An arginine on a β-strand of small ribosomal subunit protein bS16, the target here, sits in the middle of the site this nanobody covers, with acidic and aromatic side chains nearby. All the structures and binding effects described here are predicted by computation, and none has been measured.

Target sequence: MVTIRLARGGSKKRPFYHLTVTNSRNARDGRFVERIGFFNPVATGGEVRLSVDQERATYWLGQGAQPSERVAQLLKDAAKANA

Starting nanobody: EVQLVESGGGLVQAGGSLRLSCAASGSTISDHDLRWYRQAPGKQRELVASINSEGYTFYVDSVKGRFTISRDNAENTLYLQMNSLKPEDTAVYYCWDGDWRGGYKHYWGQGTQVTVSS

Co-folded model of the target and the binder:
Amino acid sequence: MVTIRLARGGSKKRPFYHLTVTNSRNARDGRFVERIGFFNPVATGGEVRLSVDQERATYWLGQGAQPSERVAQLLKDAAKANA
Amino acid sequence: EVQLVESGGGLVQAGGSLRLSCAASGSTISDHDLRWYRQAPGKQRELVASINSEGYTFYVDSVKGRFTISRDNAENTLYLQMNSLKPEDTAVYYCWDGDWRGGYKHYWGQGTQVTVSS
């Protein structure tokens, strides 16, 4: 099953999440197929808080990828912010 | 300035092979996600294969078992080995370089033509 999840990156003091596509059947240790965006919960000033590659997101959703609840909300938020 | 330069395209008979290269300059690709796309005349650009920064590869079903994506971080270069080519593989092939630190930035090459005759 292909899913879209948040994967933590960045540094200890500045967390940064990637929106990642994973194959949950073969996923181990947080491995991923593709990054399609990011979420920066500590974004300040002119930093971008949320960005999504809409073309890739649309492709994977059309292939039946299942977003987590958090990713589903972030995808809605990105659509509003980019509009 | 980030530049991506594709090479290796051309005319080949069905069943033949080609190896595409994409040399990157102005950016180090070692922690980037890389992709090959293609666009046939009158059609939308579509993903062919991807290789993430950890070396995990993905292929669309139409090319699985025939195409191999790889990267050489020391040479700052992305490759696509295309075997058992079919006329339906005819397209302009583009490399794509994704740098997502601090923003979702990506760059396209100018493309290389692949033509597969029957």
């Amino acid at each position: 099953m292909v899913t879209i999840r948040l994967a933590r990156g960045g540094s200890k003091k500045r967390p940064f999440y990637h929106l990642t596509v994973t194959n949950s059947r073969n996923a181990r240790d947080g491995r991923f197929v593709e990054r399609i965006g990011f979420f920066n919960p500590v974004a300040t000033g002119g930093e971008v808080r949320l960005s999504v590659d809409q073309e890739r997101a649309t492709y994977w959703l059309g292939q039946g990828a299942q977003p987590s609840e958090r990713v589903a909300q972030l995808l809605k938020d990105a659509a509003k912010a980019n509009a | 300035e980030v530049q991506l330069v594709e090479s290796g395209g051309g005319l080949v008979q069905a069943g033949g092979s080609l190896r595409l290269s994409c040399a990157a300059s102005g950016s180090t690709i070692s922690d980037h996600d890389l992709r090959w796309y293609r666009q046939a005349p009158g059609k939308q650009r579509e993903l062919v294969a991807s290789i993430n920064s950890e070396g995990y590869t993905f292929y669309v079903d139409s090319v699985k078992g025939r195409f191999t994506i790889s990267r050489d971080n020391a040479e700052n270069t992305l490759y696509l080995q295309m075997n058992s080519l079919k006329p339906e593989d005819t397209a302009v092939y583009y490399c794509w370089d994704g740098d997502w630190r601090g923003g979702y930035k990506h760059y396209w090459g100018q493309g290389t033509q692949v033509t597969v005759s029957s």

Numbering runs sequentially along each chain, without an antibody scheme. That arginine is target R35, and the binder happens to have an R35 too.

In the starting model, CDR1 pairs charges: binder D33 with target R35, and binder R35 with target E34 and D53. CDR2 lies along target F32, V33 and R35 and reaches W60. In CDR3, W100 rests against target H18 and R35, and Y104 against target F38. Framework residue L47 meets target R56. Each mutant is made from the baseline, the best design so far, and every mutation is in the binder.

## Mutant 1: K105R

K105R in CDR3 leaves predicted affinity essentially unchanged. Neither lysine nor arginine holds a lasting contact with the target, and the charge is the same, so the interface has little to respond to. The starting design remains the baseline.

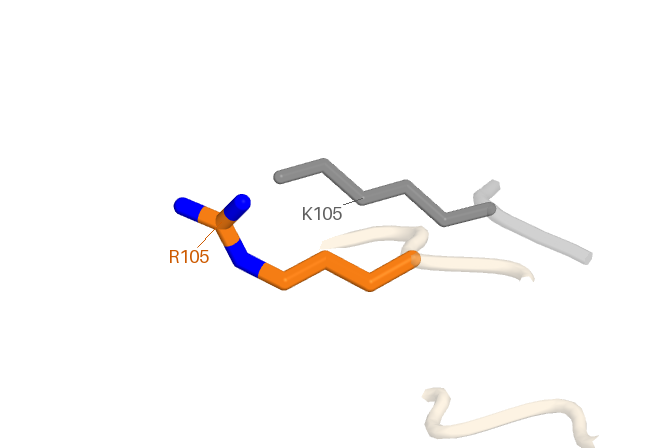
K105R, with no target residue near enough to draw; close-ups show the old side chain in gray, the new one in orange and target residues in blue. Each close-up shows one of several predicted models, with close polar atoms joined by dashes; the description keeps to bonds found in a majority of the models.

## Mutant 2: D33Y and Y104K

With D33Y in CDR1 and Y104K in CDR3, predicted affinity falls sharply. The mutations remove the carboxylate that pairs with target R35 and the ring that lies against target F38, and the binder can no longer be placed reliably. Either loss could be responsible.

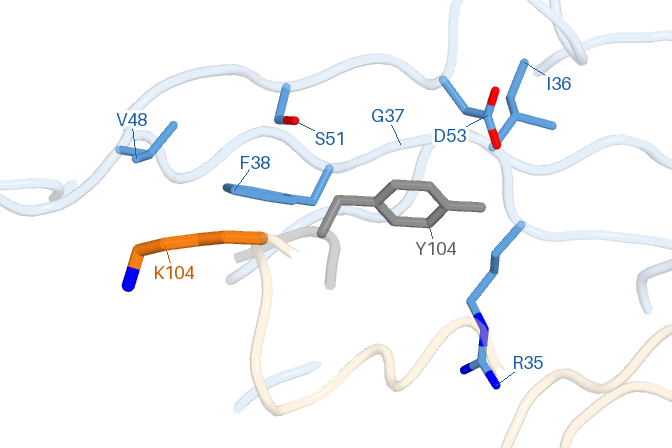
Y104K, laid onto the earlier design's pose, with target R35, I36, G37 and F38.

## Mutant 3: F58I

F58I in CDR2 is predicted to strengthen binding. The phenylalanine touches only target W60, whereas isoleucine keeps that contact and adds target V33 and E34. A smaller, branched hydrophobe probably fits more closely against the strand. Elsewhere, binder Y104 gains contact with target S51. F58I is carried forward.

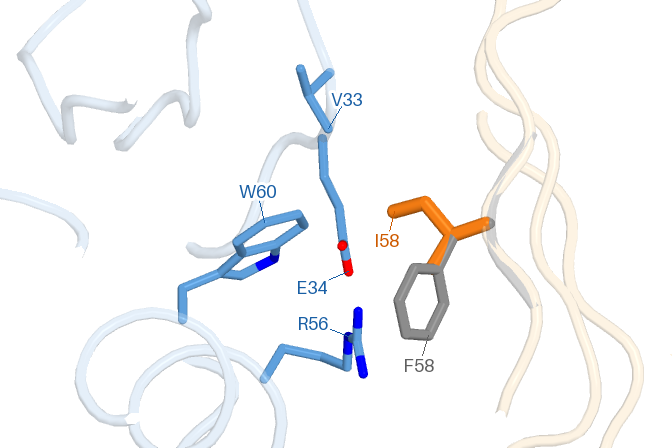
F58I, with the old binder laid onto the new pose, beside target V33, E34, R56 and W60.

## Mutant 4: D33V

Predicted affinity decreases steeply with D33V in CDR1. Valine is not far from aspartate in size but cannot form the salt bridge to target R35, and no dependable binding mode emerges. Because this mutation comes alone, it ties the loss to position 33, most likely to the missing charge.

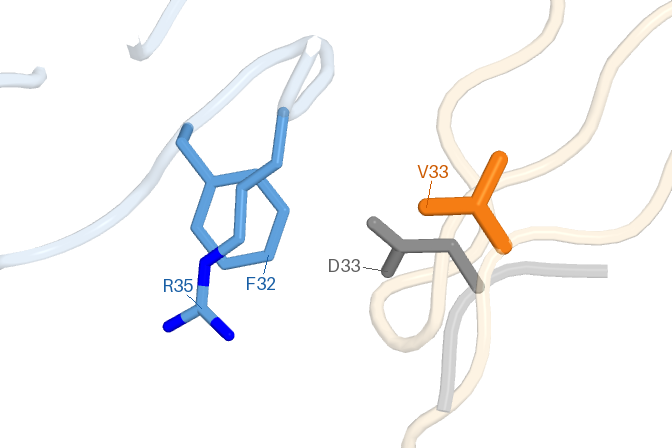
D33V, with target F32 and R35.

## Mutant 5: S53T, Y56G and R101M

S53T and Y56G in CDR2, together with R101M in CDR3, are expected to reduce affinity greatly. Binder S53 hydrogen-bonds to target R35, while threonine only brushes that residue and F32. Glycine gives up the tyrosine's packing against target V33, and methionine loses a marginal contact with target F16. The CDR2 losses look the likelier cause, though none of the mutations is isolated.

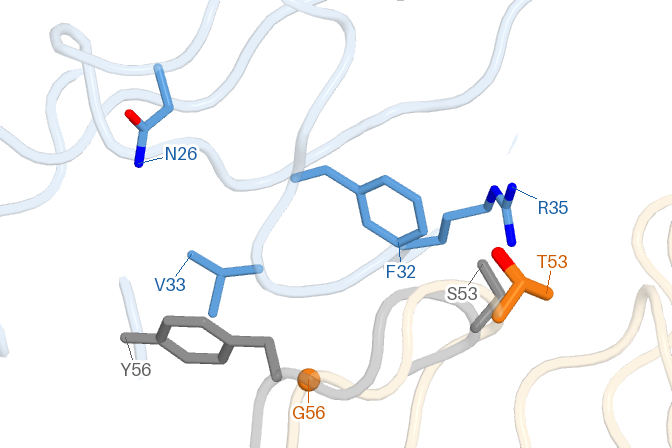
S53T and Y56G, with target N26, F32, V33 and R35.

## Mutant 6: E54Q, G102R and Y104H

When E54Q in CDR2 joins G102R and Y104H in CDR3, predicted affinity rises. Binder E54 simply leans on target F32. Glutamine hydrogen-bonds to the backbone of target G30 and F32 and packs against R31 as well as F32. An amide can donate to backbone carbonyls, which a carboxylate cannot, so it plausibly suits this loop.

Binder R102 only grazes target F16, and H104 sits against target F38 where the tyrosine meets S51. Q54 shows the clearest gain in contacts, but the credit belongs to the set, and all three enter the baseline.

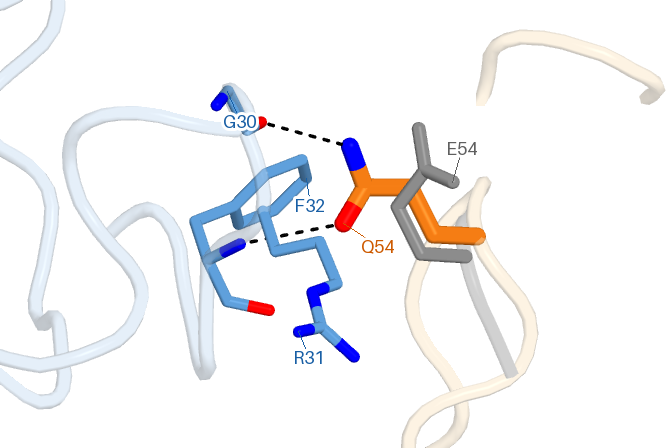
E54Q, with target G30, R31 and F32.

## Mutant 7: D31Q, N52V and S53E

D31Q in CDR1 with N52V and S53E in CDR2 is predicted to weaken binding. Valine still touches target F32 but lacks the asparagine's hydrogen bonds to the backbone of target F32 and V33. The backbone of binder residue 31 also loses its bond to target R35, while Q54 slips off target R31 and I58 off target W60.

In return, E53 forms a salt bridge with target R35, and binder R35 bonds to that residue's backbone. These gains apparently do not cover the losses.

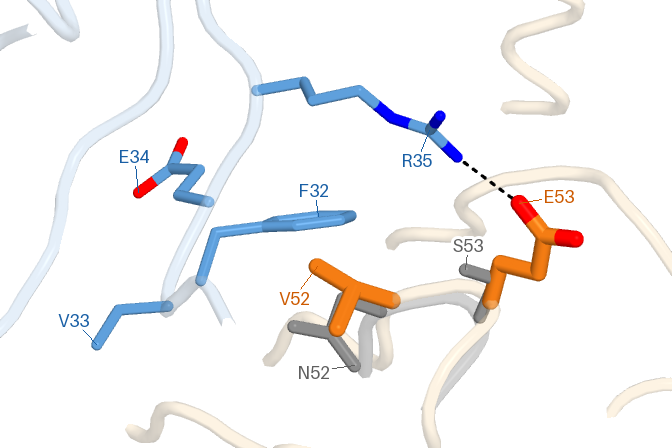
N52V and S53E, with target F32, V33, E34 and R35.

## Mutant 8: S53D, Q54E and I58F

Combining S53D with the reversions Q54E and I58F, all in CDR2, makes predicted affinity fall a long way. E54 loses the backbone hydrogen bonds to target G30 and F32, and F58 lies against target Y59 and W60, leaving V33 and E34. Bonds from binder D31 to target R35 and from binder N52 to target V33 also go. The new aspartate does pair with target R35, but again the extra salt bridge does not rescue the mutant.

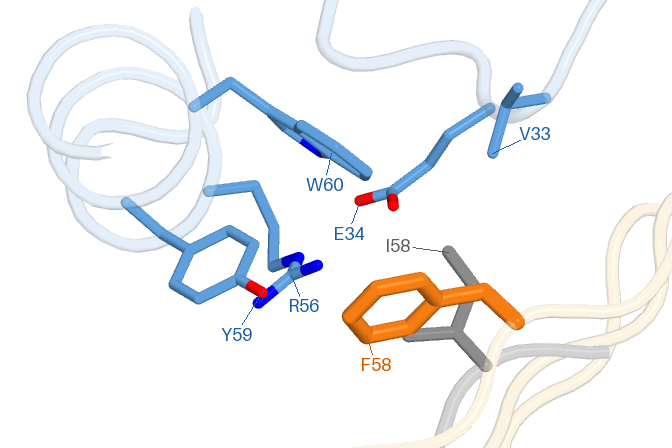
I58F, with target V33, E34, R56, Y59 and W60.

## Mutant 9: R35M and N52S

R35M in CDR1 and N52S in CDR2 are expected to reduce affinity severely. Methionine has no charge to offer target E34 and D53, and serine may be too short to reach the target backbone as N52 does. The model finds no convincing placement, so these explanations rest on the baseline's contacts alone.

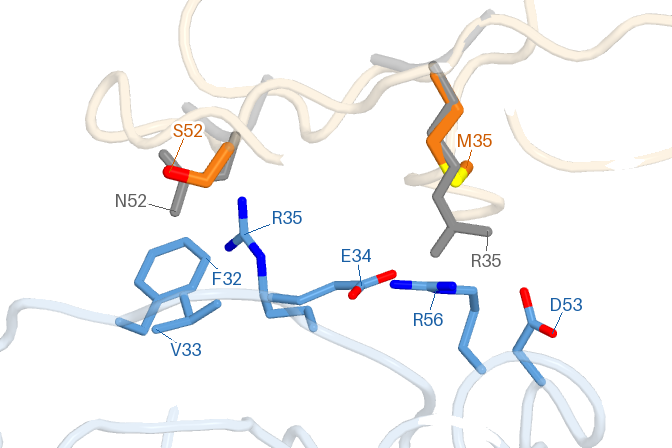
R35M and N52S, laid onto the earlier design's pose, with target F32, V33, E34, R35, D53 and R56.

## Mutant 10: D33H and Y56F

For D33H in CDR1 plus Y56F in CDR2, predicted affinity decreases sharply. Histidine settles against target E34 and makes no salt bridge with target R35. Binder D31 and S53 lose their hydrogen bonds to that arginine too, and I58 parts from target W60. Since F56 still covers target V33, suspicion falls mainly on D33H: the aspartate may hold the arginine where its other partners can reach it.

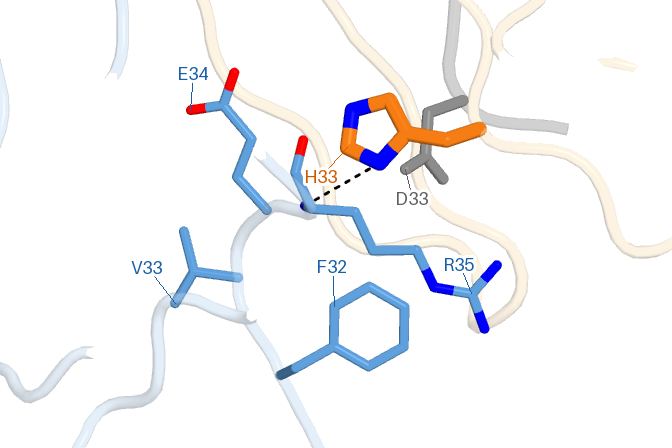
D33H, with target F32, V33, E34 and R35.

## Mutant 11: N52W, Q54M and W100N

N52W and Q54M in CDR2, with W100N in CDR3, are predicted to weaken binding greatly. The amides that bond to the backbone of target G30, F32 and V33 are gone. So is the tryptophan that, in the baseline, spreads over target R35, I36, G37 and F38 while its backbone bonds to target H18. The resulting pose is too uncertain to read, and the damage cannot be apportioned.

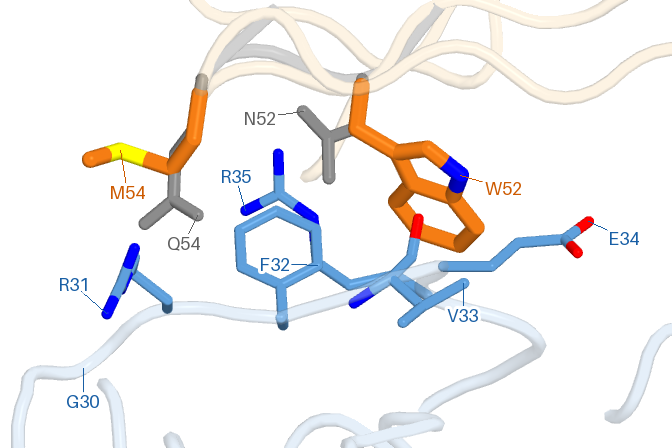
N52W and Q54M, laid onto the earlier design's pose, with target G30 through R35.

## Mutant 12: R35K and Y56W

Predicted affinity falls with R35K in CDR1 and Y56W in CDR2. Binder R35 spans target E34 and D53, whereas lysine pairs only with E34 and brings its charge close to target R56. The broad guanidinium group seems better shaped for bridging these acids. W56 keeps the packing on target V33, although I58 loses target W60, and the larger ring may share the blame.

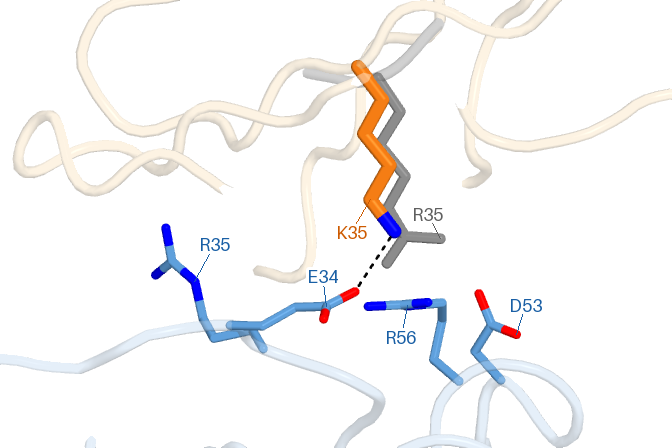
R35K, with target E34, R35, D53 and R56.

## Mutant 13: N52D

On its own, N52D in CDR2 is expected to reduce affinity drastically. Aspartate has nearly the shape of asparagine, yet the binder has no trustworthy pose with it. N52 hydrogen-bonds to the backbone of target F32 and V33, so the likely problem is that a donor gives way to a negative charge facing carbonyl oxygens.

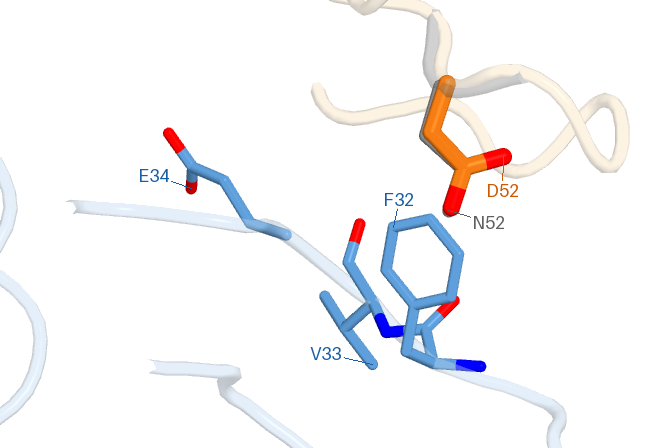
N52D, laid onto the earlier design's pose, with target F32, V33 and E34.

## Mutant 14: S53E and R102N

With S53E in CDR2 and R102N in CDR3, predicted affinity decreases. Glutamate replaces the serine's hydrogen bond to target R35 with a salt bridge and touches target F32, but binder D31 loses its backbone bond to the same arginine. N102 gives up a faint contact with target F16.

Every mutant with an acid at binder position 53 loses that bond from residue 31, which suggests competition for target R35, although each carries other mutations too.

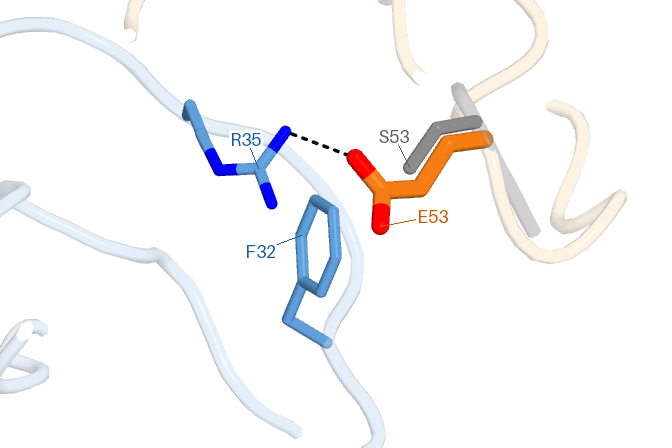
S53E, with target F32 and R35.

## Mutant 15: D31E and K105R

With D31E in CDR1 and K105R in CDR3, predicted affinity increases. The mutated residues' own contacts do not explain why: E31 keeps the backbone hydrogen bond to target R35, and R105 has no stable partner. The visible gain is a hydrogen bond from binder R102 to target N40, perhaps through a small loop adjustment. K105R alone is neutral in the starting design, which hints at D31E, but the background differs. Both join the baseline.

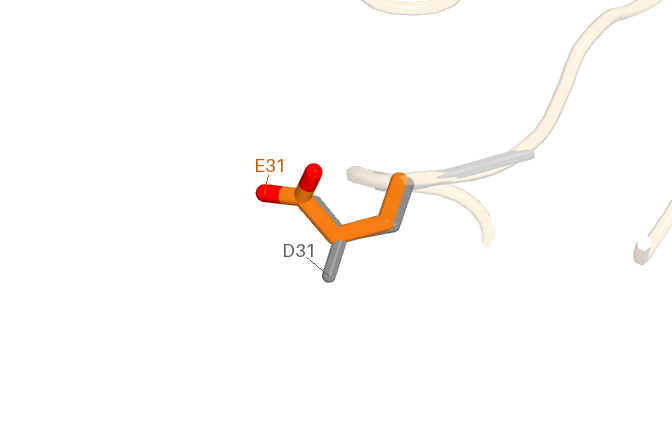
D31E, with no target residue near enough to draw.

## Mutant 16: D33Y, Y56F and R101L

D33Y in CDR1, Y56F in CDR2 and R101L in CDR3 are together predicted to weaken binding severely. Tyrosine cannot supply the salt bridge to target R35, and the binder's position becomes unreliable. Changes near target V33 and F16 may contribute, but the result matches every other replacement of binder D33. The baseline stands.

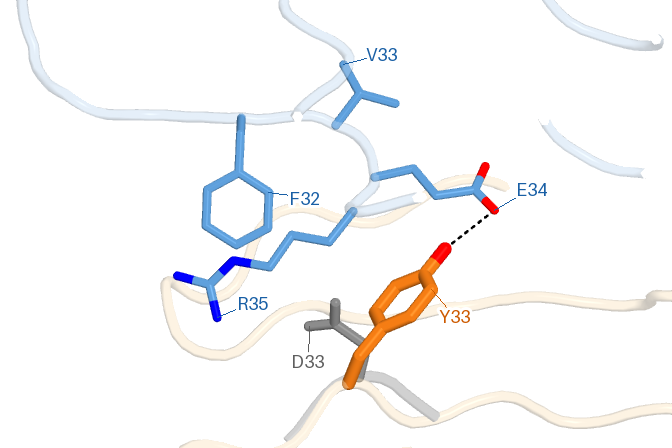
D33Y, with target F32, V33, E34 and R35.

## The final design

The best design is mutant 15, which carries D31E, E54Q, F58I, G102R, Y104H and K105R. Its predicted affinity is far above that of the start, and its interface is modelled with confidence.

Final sequence: EVQLVESGGGLVQAGGSLRLSCAASGSTISEHDLRWYRQAPGKQRELVASINSQGYTIYVDSVKGRFTISRDNAENTLYLQMNSLKPEDTAVYYCWDGDWRRGHRHYWGQGTQVTVSS

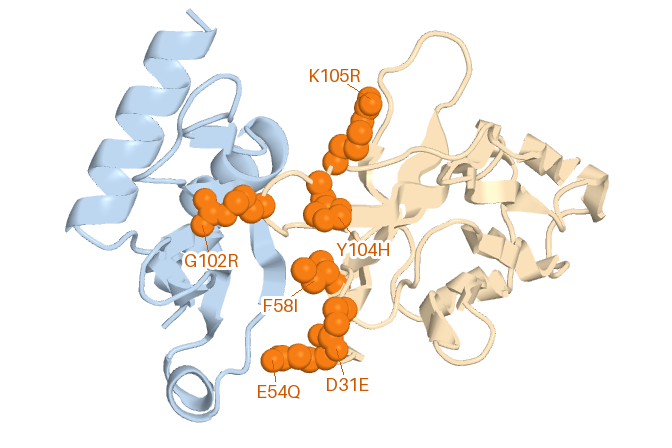
The whole final complex, with the target in pale blue, the binder in pale orange and side chains that differ from the start as orange spheres.

## What this target wants

The predictions favor complementary charges in CDR1: aspartate at binder position 33 for target R35, and arginine at position 35 for target E34 and D53. Binder S53 and the backbone of residue 31 add hydrogen bonds to the target's arginine.

In CDR2 they favor neutral amides, N52 and Q54, for the backbone of target G30, F32 and V33, with an aromatic ring at 56 over target V33 and isoleucine at 58 against target V33 and E34. In CDR3, W100 covers target R35 through F38, while R102 bonds to target N40 and the backbone of R14 and P15, despite R14's like charge. Neither CDR3 residue is tested alone.

The predictions argue most directly against removing the acid at binder position 33 or introducing one at 52. On the weaker evidence of combined mutations, they also discourage acids at 53 and 54, lysine or methionine at 35, and loss of the rings at 56 and 100.